# Fitting a minibinder to a helix-turn-helix protein

A site that mixes oily and charged groups poses a chemical problem: a binder must shield the former from water without stranding the latter. The target, a helix-turn-helix type 11 domain-containing protein from Bacteroidota, offers such a site, with leucines, prolines and tyrosines beside acidic and basic residues. The binder has 73 residues and four helices. All structures and binding effects here are computed, not measured.

Target sequence: MDELKPLDIAHRFIRRLHCESTGTRGELARHLGITPAWVNTYKNKIEELYKVNIQYCRKRETYFVSEDDRKKLPPPYLE

Starting binder: NPSSARGLRELRRVLGYGPRYGALLVLPPARAADRIVRRMRRGVESNPDVSPRLRRAFEEFEREYLRARRALA

Co-folded model of the target and the binder:
């Protein structure tokens, strides 16, 4: 197993948070290649590591962070 | 040294995200994360051609990882 895959997954989650374009939990799980339960696990870890609150908007069907919390996340880099 | 070369490849891969992503290295099991960091350090320390920029980026990445590891302990 690729030992760095969890970092790839978390990075992709964070990029989608910056764009407010994650989809629902089920959709995000499919995009990341993980189970919906694991989406919650990654969400909780990101919140703990960067001291942010990841919220969910039912109307927009996306996870998001506040403007202030976005500054606490690492920036979305392109390879 | 094969371990050194692997460490440098892994470092370049994760620094494609940015050194501030080092905190995320707590996501793998601790034993695996520690092995990865040790390989990266070995790659940086054993290769005189590693740029000062890459060395500083690794140091920031490692610092972020260790800070996150301690916070979760």
């Amino acid at each position: 197993m690729d030992e760095l895959k969890p970092l790839d997954i978390a990075h992709r989650f964070i990029r989608r948070l910056h764009c407010e374009s994650t989809g629902t939990r089920g959709e995000l799980a499919r995009h990341l290649g993980i189970t919906p339960a694991w989406v919650n696990t990654y969400k909780n870890k990101i919140e703990e590591l960067y001291k942010v609150n990841i919220q969910y908007c039912r109307k927009r069907e996306t996870y998001f962070v506040s403007e202030d919390d976005r500054k606490k996340l690492p920036p979305p880099y392109l390879e | 040294n094969p371990s050194s070369a692997r460490g440098l490849r892994e470092l370049r891969r994760v620094l494609g995200y940015g050194p501030r992503y080092g905190a995320l290295l707590v996501l793998p099991p601790a034993r695996a994360a520690d092995r990865i960091v040790r390989r990266m350090r070995r790659g940086v320390e054993s290769n005189p051609d590693v740029s000062p920029r890459l060395r500083r980026a690794f140091e920031e990445f490692e610092r972020e990882y260790l800070r996150a590891r301690r916070a979760l302990a």

At the start, binder helices 1 and 3 meet the target around E3 and L4. Helix 2 lies against target L7, K45, L49 and Y50, and the loop before it reaches target H11 and P74. Every change below is made in the binder.

## 1. Position 10

The model says E to F at position 10 strengthens the interface. In helix 1, the glutamate lay against target L4, whereas the phenylalanine meets target M1. A ring plausibly suits these nonpolar neighbours better than a charge does. The loop also gains hydrogen bonds to the backbone of target K72 and E79, although binder R13 loses its salt bridges. The change is kept.

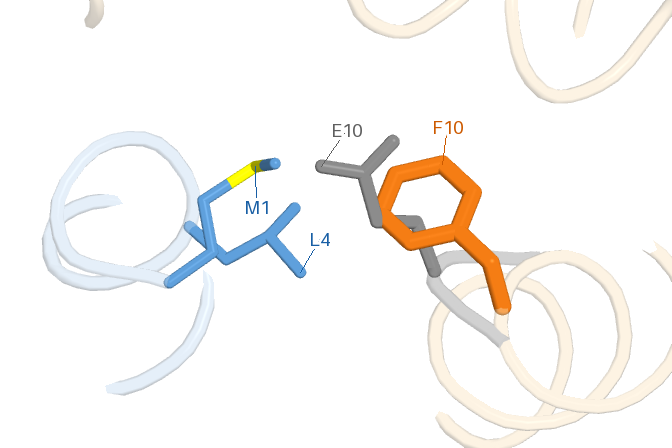
E to F at position 10, with the old side chain gray, the new one orange, and target M1 and L4 blue. Only one of the repeated predictions is pictured each time, with dashes for its possible hydrogen bonds; only those that persist from model to model count as bonds in the text.

## 2. Positions 16, 28 and 29

In the prediction, G to R at position 16, P to I at position 28 and P to D at position 29 together appear to boost binding. Loop residue R16 keeps the backbone hydrogen bond with target E79 and adds contact with target L78. In helix 2, position 28 trades target P6 for Y42 and K45, while binder D29 finds no lasting partner. The added packing may explain the gain, but no single change can be credited. All three carry forward.

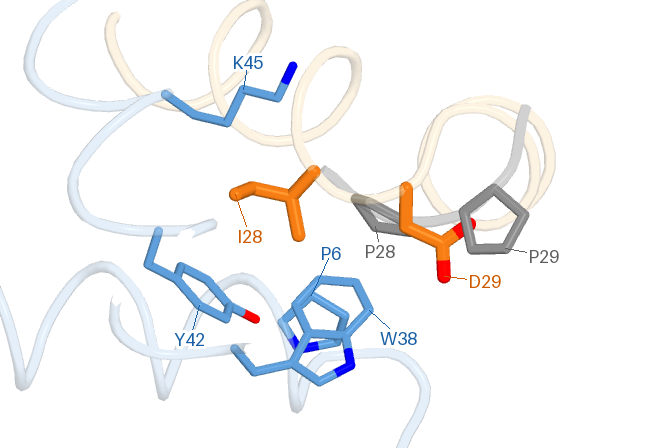
P to I at position 28 and P to D at position 29, with target P6, W38, Y42 and K45 and the old binder overlaid on the new pose.

## 3. Positions 13, 28 and 36

The mutant with R to M at position 13, I to W at position 28 and I to N at position 36 is expected to bind far less avidly than the best design so far. Binder R13 and I36 had covered target L4, and I28 had met target Y42 and K45. The mutant cannot be placed reliably, so crowding by tryptophan or a polar amide beside leucine are only possible causes.

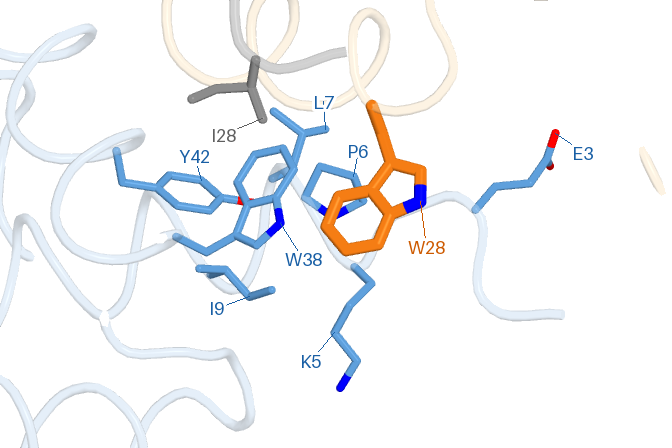
I to W at position 28, overlaid on the earlier pose near target P6, W38 and Y42.

## 4. Positions 14 and 20

The model says V to W at position 14 with R to V at position 20 greatly weakens the interface. W14 in helix 1 retains target L4 and adds L7. In the loop, V20 still touches target P74 but loses the hydrogen bonds to target Y50 and the backbone of K72 and L73. The missing bonds may outweigh the extra packing.

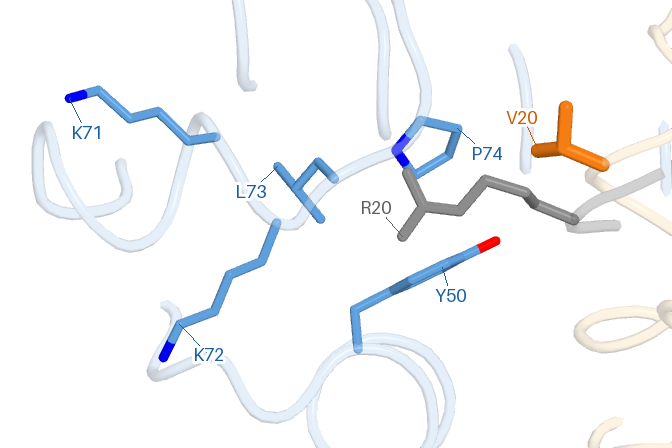
R to V at position 20, with target Y50, K72, L73 and P74.

## 5. Positions 10, 15 and 39

As computed, F to N at position 10, L to Y at position 15 and R to Y at position 39 appear to compromise binding severely. Binder F10, by now resting on target L4, gives way to a polar amide against the same leucine. Position 15 loses a marginal contact with target E79, and position 39 in helix 3 loses its salt bridge to target E3. Both hydrophobic cover and charge pairing probably suffer, despite new salt bridges elsewhere.

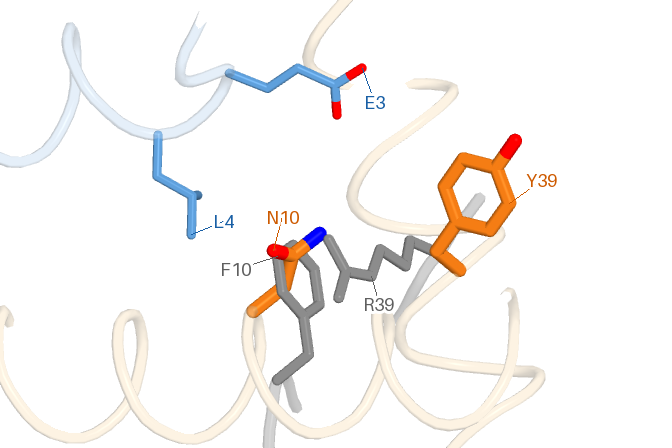
F to N at position 10 and R to Y at position 39, with target E3 and L4.

## 6. Position 18

The mutant with G to M at position 18 is predicted to bind far less avidly than the best design so far. This loop glycine has no stable target contact, and methionine only grazes target E79. Yet binder R20 loses its hydrogen bonds to target Y50, K72 and L73. Glycine allows backbone angles that other residues resist, so it may shape the loop that presents R20.

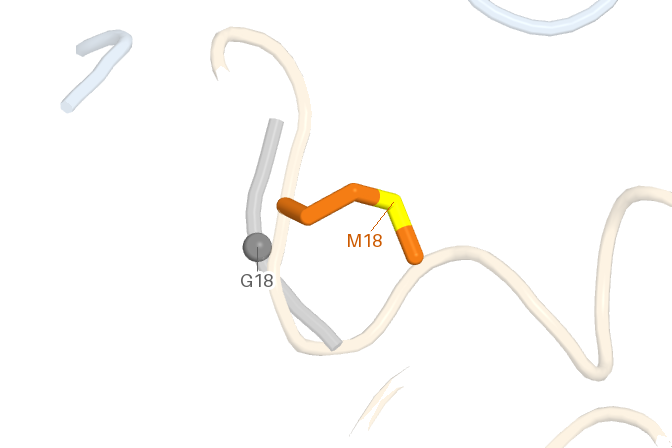
G to M at position 18, with no target residue near enough to draw.

## 7. Positions 17, 21 and 23

The model says Y to L at position 17, Y to V at position 21 and A to L at position 23 sharply weaken the interface. The loop tyrosines had both covered target L7 and H11, with Y21 also hydrogen bonding to that histidine, while A23 met target L49. No dependable arrangement emerges for the mutant. Smaller aliphatic groups may be unable to replace the rings, though the larger residue at 23 could also contribute.

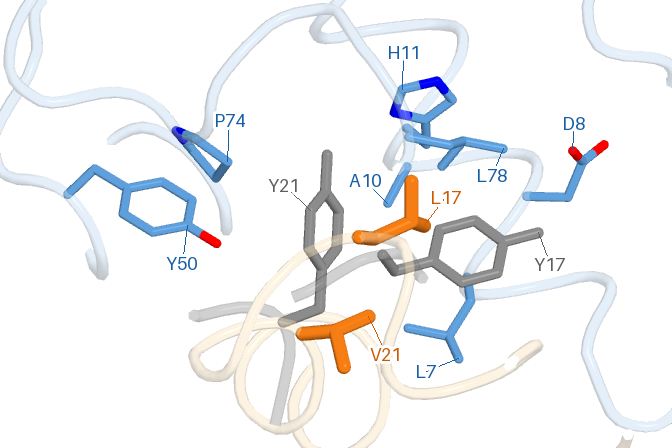
Y to V at position 21 and Y to L at position 17, overlaid on the earlier pose near target L7, H11 and P74.

## 8. Position 25

In the prediction, L to R at position 25 appears to compromise binding badly. This helix 2 leucine had rested on target P6 and L7, and with arginine the binder's placement becomes uncertain. The likely reason is that these nonpolar partners cannot repay the cost of stripping water from a charge.

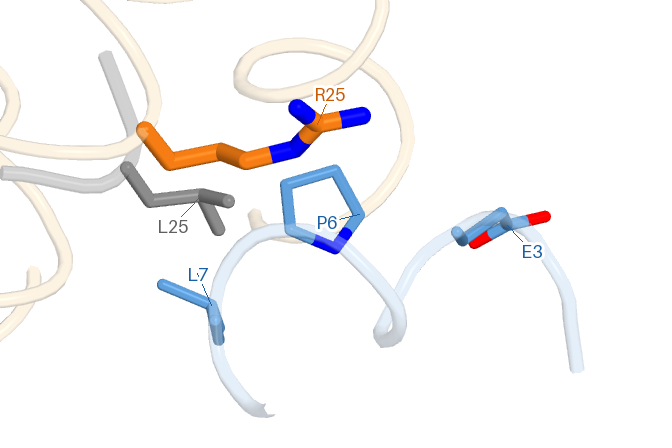
L to R at position 25, with target E3, P6 and L7.

## 9. Positions 16 and 17

The mutant with R to A at position 16 and Y to W at position 17 is expected to bind much less avidly than the best design so far. Both original residues had touched target L78, and Y17 also lay across target L7, D8 and H11. The new contacts are too uncertain to interpret, so the effects of shortening one side chain and enlarging the other remain unresolved.

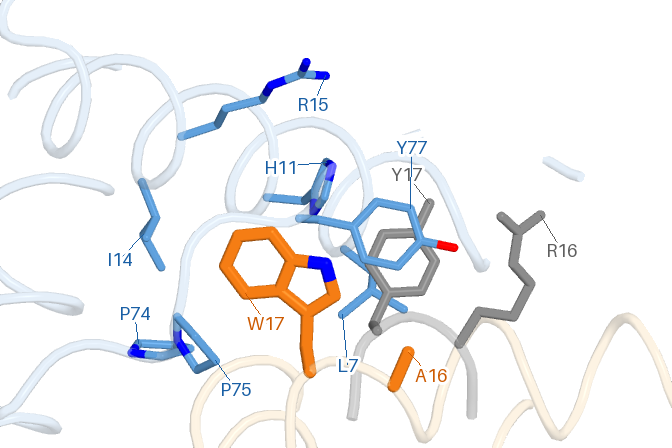
Y to W at position 17 and R to A at position 16, with target L7, H11, R15 and Y77.

## 10. Positions 16 and 20

The model says R to F at position 16 with R to W at position 20 greatly weakens the interface. The rings keep contact with target L78 and P74 respectively, but hydrogen bonds to the backbone of target E79, K72 and L73 disappear. The binder shifts, and its Y17 leaves target L7, D8 and L78. Aromatic bulk seems a poor substitute for the loop's polar links.

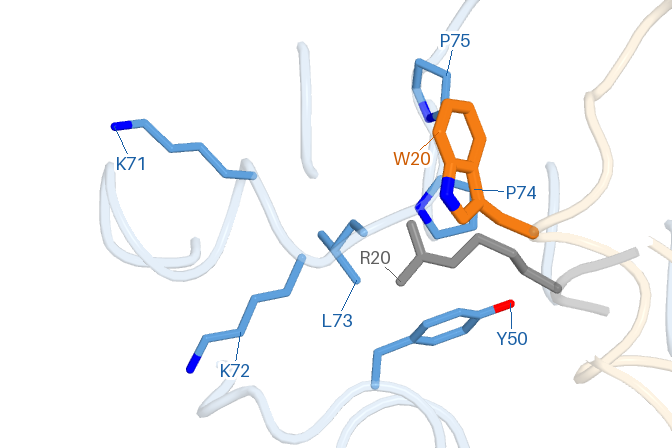
R to W at position 20, with target Y50, K72, P74 and P75.

## 11. Position 28

As computed, I to L at position 28 appears to be about neutral. Leucine keeps the contacts with target Y42 and K45 and adds P6. The two isomers are alike in size and hydrophobicity, which probably lets either fill this spot. The best design so far retains isoleucine.

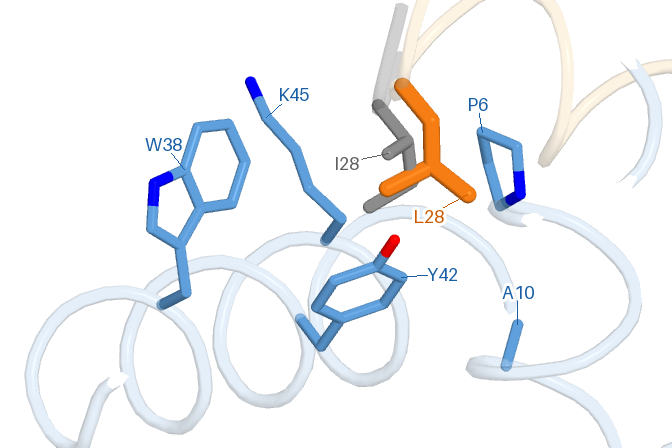
I to L at position 28, with target P6, Y42 and K45.

## 12. Positions 13 and 24

The mutant with R to F at position 13 and L to Y at position 24 is predicted to bind far less avidly than the best design so far. F13 keeps target L4 and adds M1. Position 24 stays on target L49 and Y50 but exchanges K45 and I46 for L7, A10 and I14. Binder Y21 loses target A10, suggesting that the new ring competes for its space.

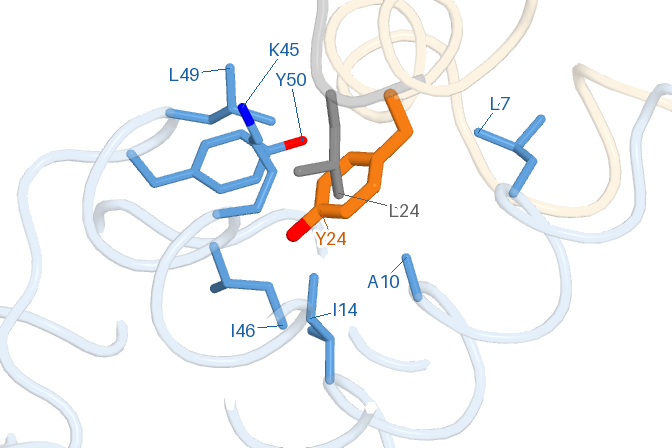
L to Y at position 24, with target L7, A10, I46, L49 and Y50.

## 13. Position 36

The model says I to K at position 36 strongly weakens the interface. This helix 3 isoleucine had packed against target E3 and L4. Lysine forms a salt bridge with E3 but abandons L4, and binder Y21 loses target L7 and A10. The new charge pair apparently cannot make up for the disturbed packing.

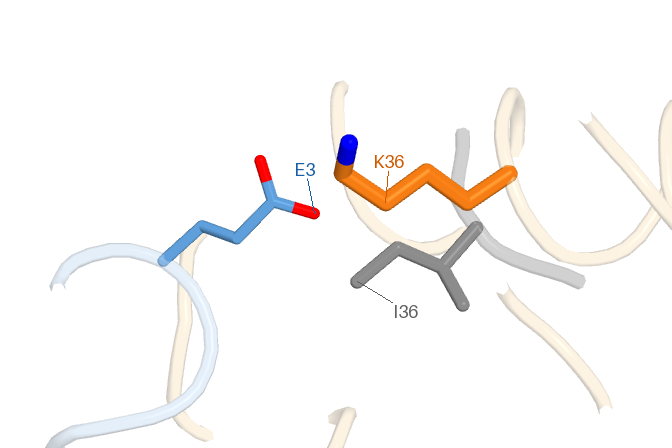
I to K at position 36 beside target E3, with the old binder overlaid on the new pose.

## 14. Positions 13, 20 and 39

In the prediction, R to Y at position 13, R to V at position 20 and R to E at position 39 appear to compromise binding severely. The arginines had supplied, respectively, packing against target L4, hydrogen bonds to target K72 and L73, and a salt bridge to target E3. No trustworthy complex results, but valine's side chain cannot donate hydrogen bonds, and glutamate might repel target E3.

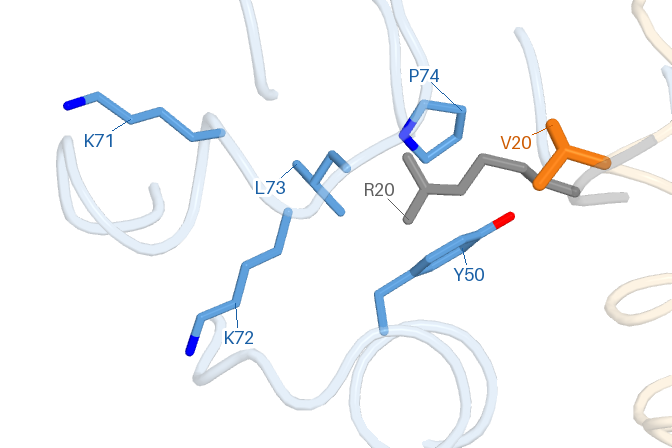
R to V at position 20, with target Y50 and K71 through P74.

## 15. Positions 10, 15 and 36

The mutant with F to L at position 10, L to V at position 15 and I to V at position 36 is expected to bind less avidly than the best design so far. L10 and V36 still meet target L4, and position 15 remains peripheral. Smaller side chains may cover that leucine less completely. Binder Y21 also loses its hydrogen bond to target H11.

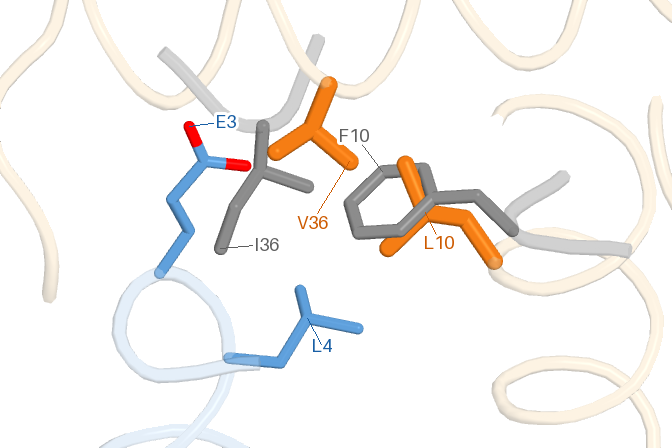
I to V at position 36 and F to L at position 10, with target E3 and L4.

## 16. Positions 16, 28 and 62

The model says R to G at position 16, I to A at position 28 and E to L at position 62 weaken the interface. G16 only brushes target Y77 and L78, without the bond to E79. A28 gives up target Y42 and K45 for faint contact with E3 and P6. Position 62 in helix 4 has no persistent target partner either way, so lost packing is the likelier cause.

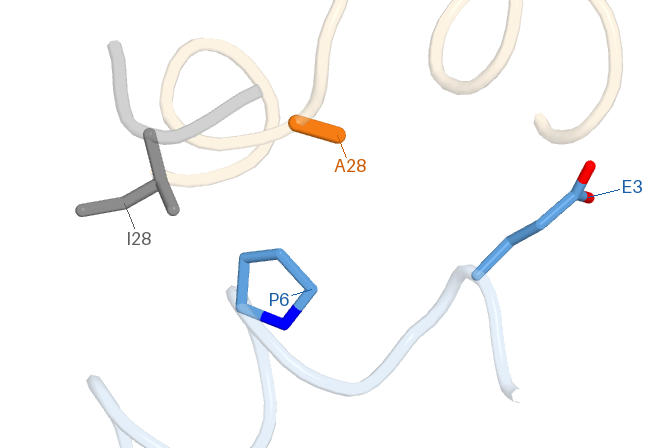
I to A at position 28 near target E3 and P6, with the old binder overlaid on the new pose.

## 17. Positions 16 and 24

As computed, R to V at position 16 with L to Y at position 24 appears to compromise binding greatly. R16 had engaged target L78 and E79, while L24 sat among target K45, I46, L49 and Y50. The mutant has no reliable placement. As in mutant 12, tyrosine may be too large for the leucine's niche, though neither case isolates it.

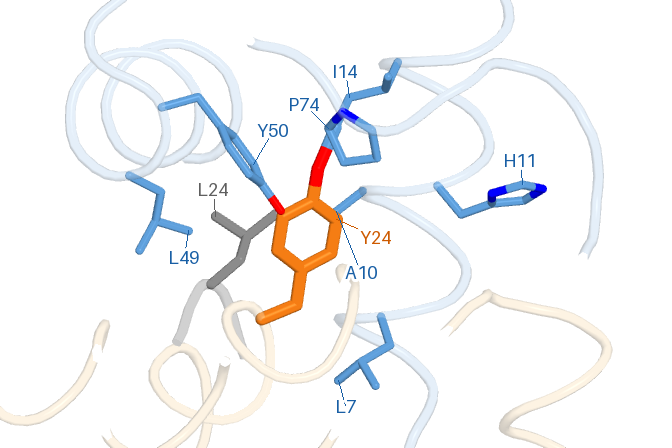
L to Y at position 24, with target L7, A10, I14 and Y50.

## 18. Positions 14 and 64

The mutant with V to G at position 14 and E to D at position 64 is predicted to bind more avidly than the best design so far. Valine had pressed against target L4, whereas glycine merely skims L4, L7 and H11. Neither acid at position 64 holds a target contact. Binder F61 in helix 4 now reaches target L7, perhaps through space the valine vacates. Both changes are kept.

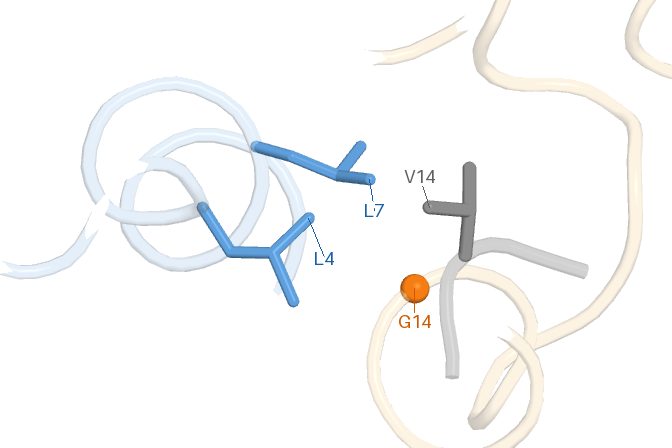
V to G at position 14, with target L4 and L7.

## 19. Positions 14, 16 and 62

The model says G to V at position 14, R to G at position 16 and E to K at position 62 greatly weaken the interface. V14 regains target L4, G16 makes a backbone hydrogen bond with target E79, which arginine only grazed, and K62 finds no target partner. These local contacts do not explain the decline. Looser helix 2 packing might, as binder L24, L25 and I28 lose target Y50, P6 and K45 respectively.

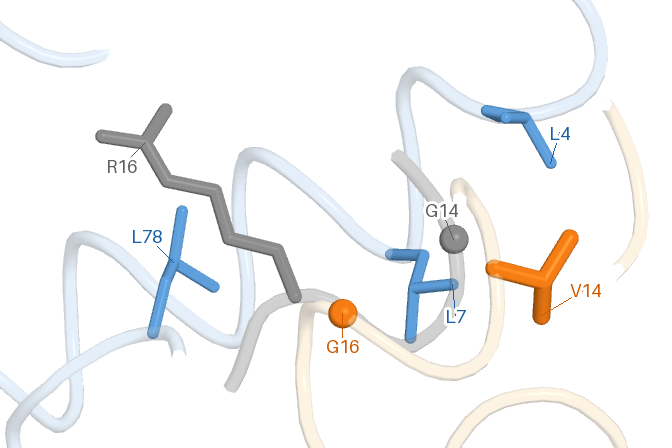
R to G at position 16 and G to V at position 14, with target L4, L7 and L78.

## What this target wants from a binder

The best design overall is mutant 18, predicted to bind far better than the start. It carries F10, G14, R16, I28, D29 and D64.

Final binder: NPSSARGLRFLRRGLRYGPRYGALLVLIDARAADRIVRRMRRGVESNPDVSPRLRRAFEEFERDYLRARRALA

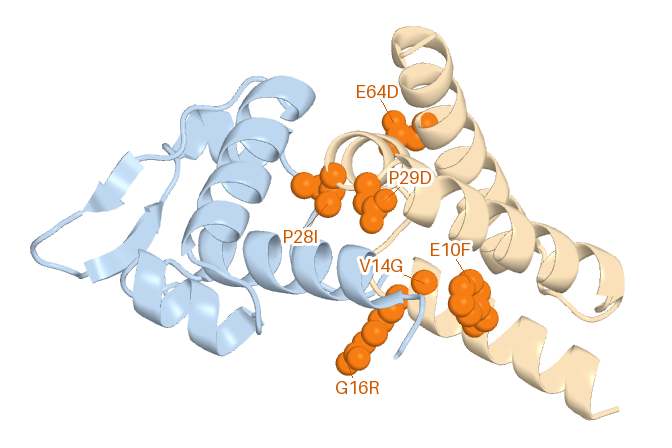
The final complex, with the target pale blue, the binder pale orange and side chains that differ from the start as orange spheres.

The predictions favor hydrophobic side chains sized to their sites. Binder F10 and I36 cover target L4, and F61 reaches target L7 in a design with glycine at 14. Along helix 2, A23, L24 and L27 gather around target L49, L25 covers target P6 and L7, and either isoleucine or leucine at 28 suits target Y42 and K45.

In the loop, they favor tyrosines at 17 and 21 against target H11, glycine at 18, and arginine at 20 to bond with the backbone of target K72 and L73. Binder R13 and R39 pair with target D8 and E3. Support for the tyrosines and arginines, including R16, rests on contacts and combined changes.

The clearest things to avoid, each tested alone, are arginine at 25, lysine at 36 and methionine at 18. More generally, the predictions favor keeping charge off the target's nonpolar patches and preserving the loop's hydrogen bonds over adding bulk.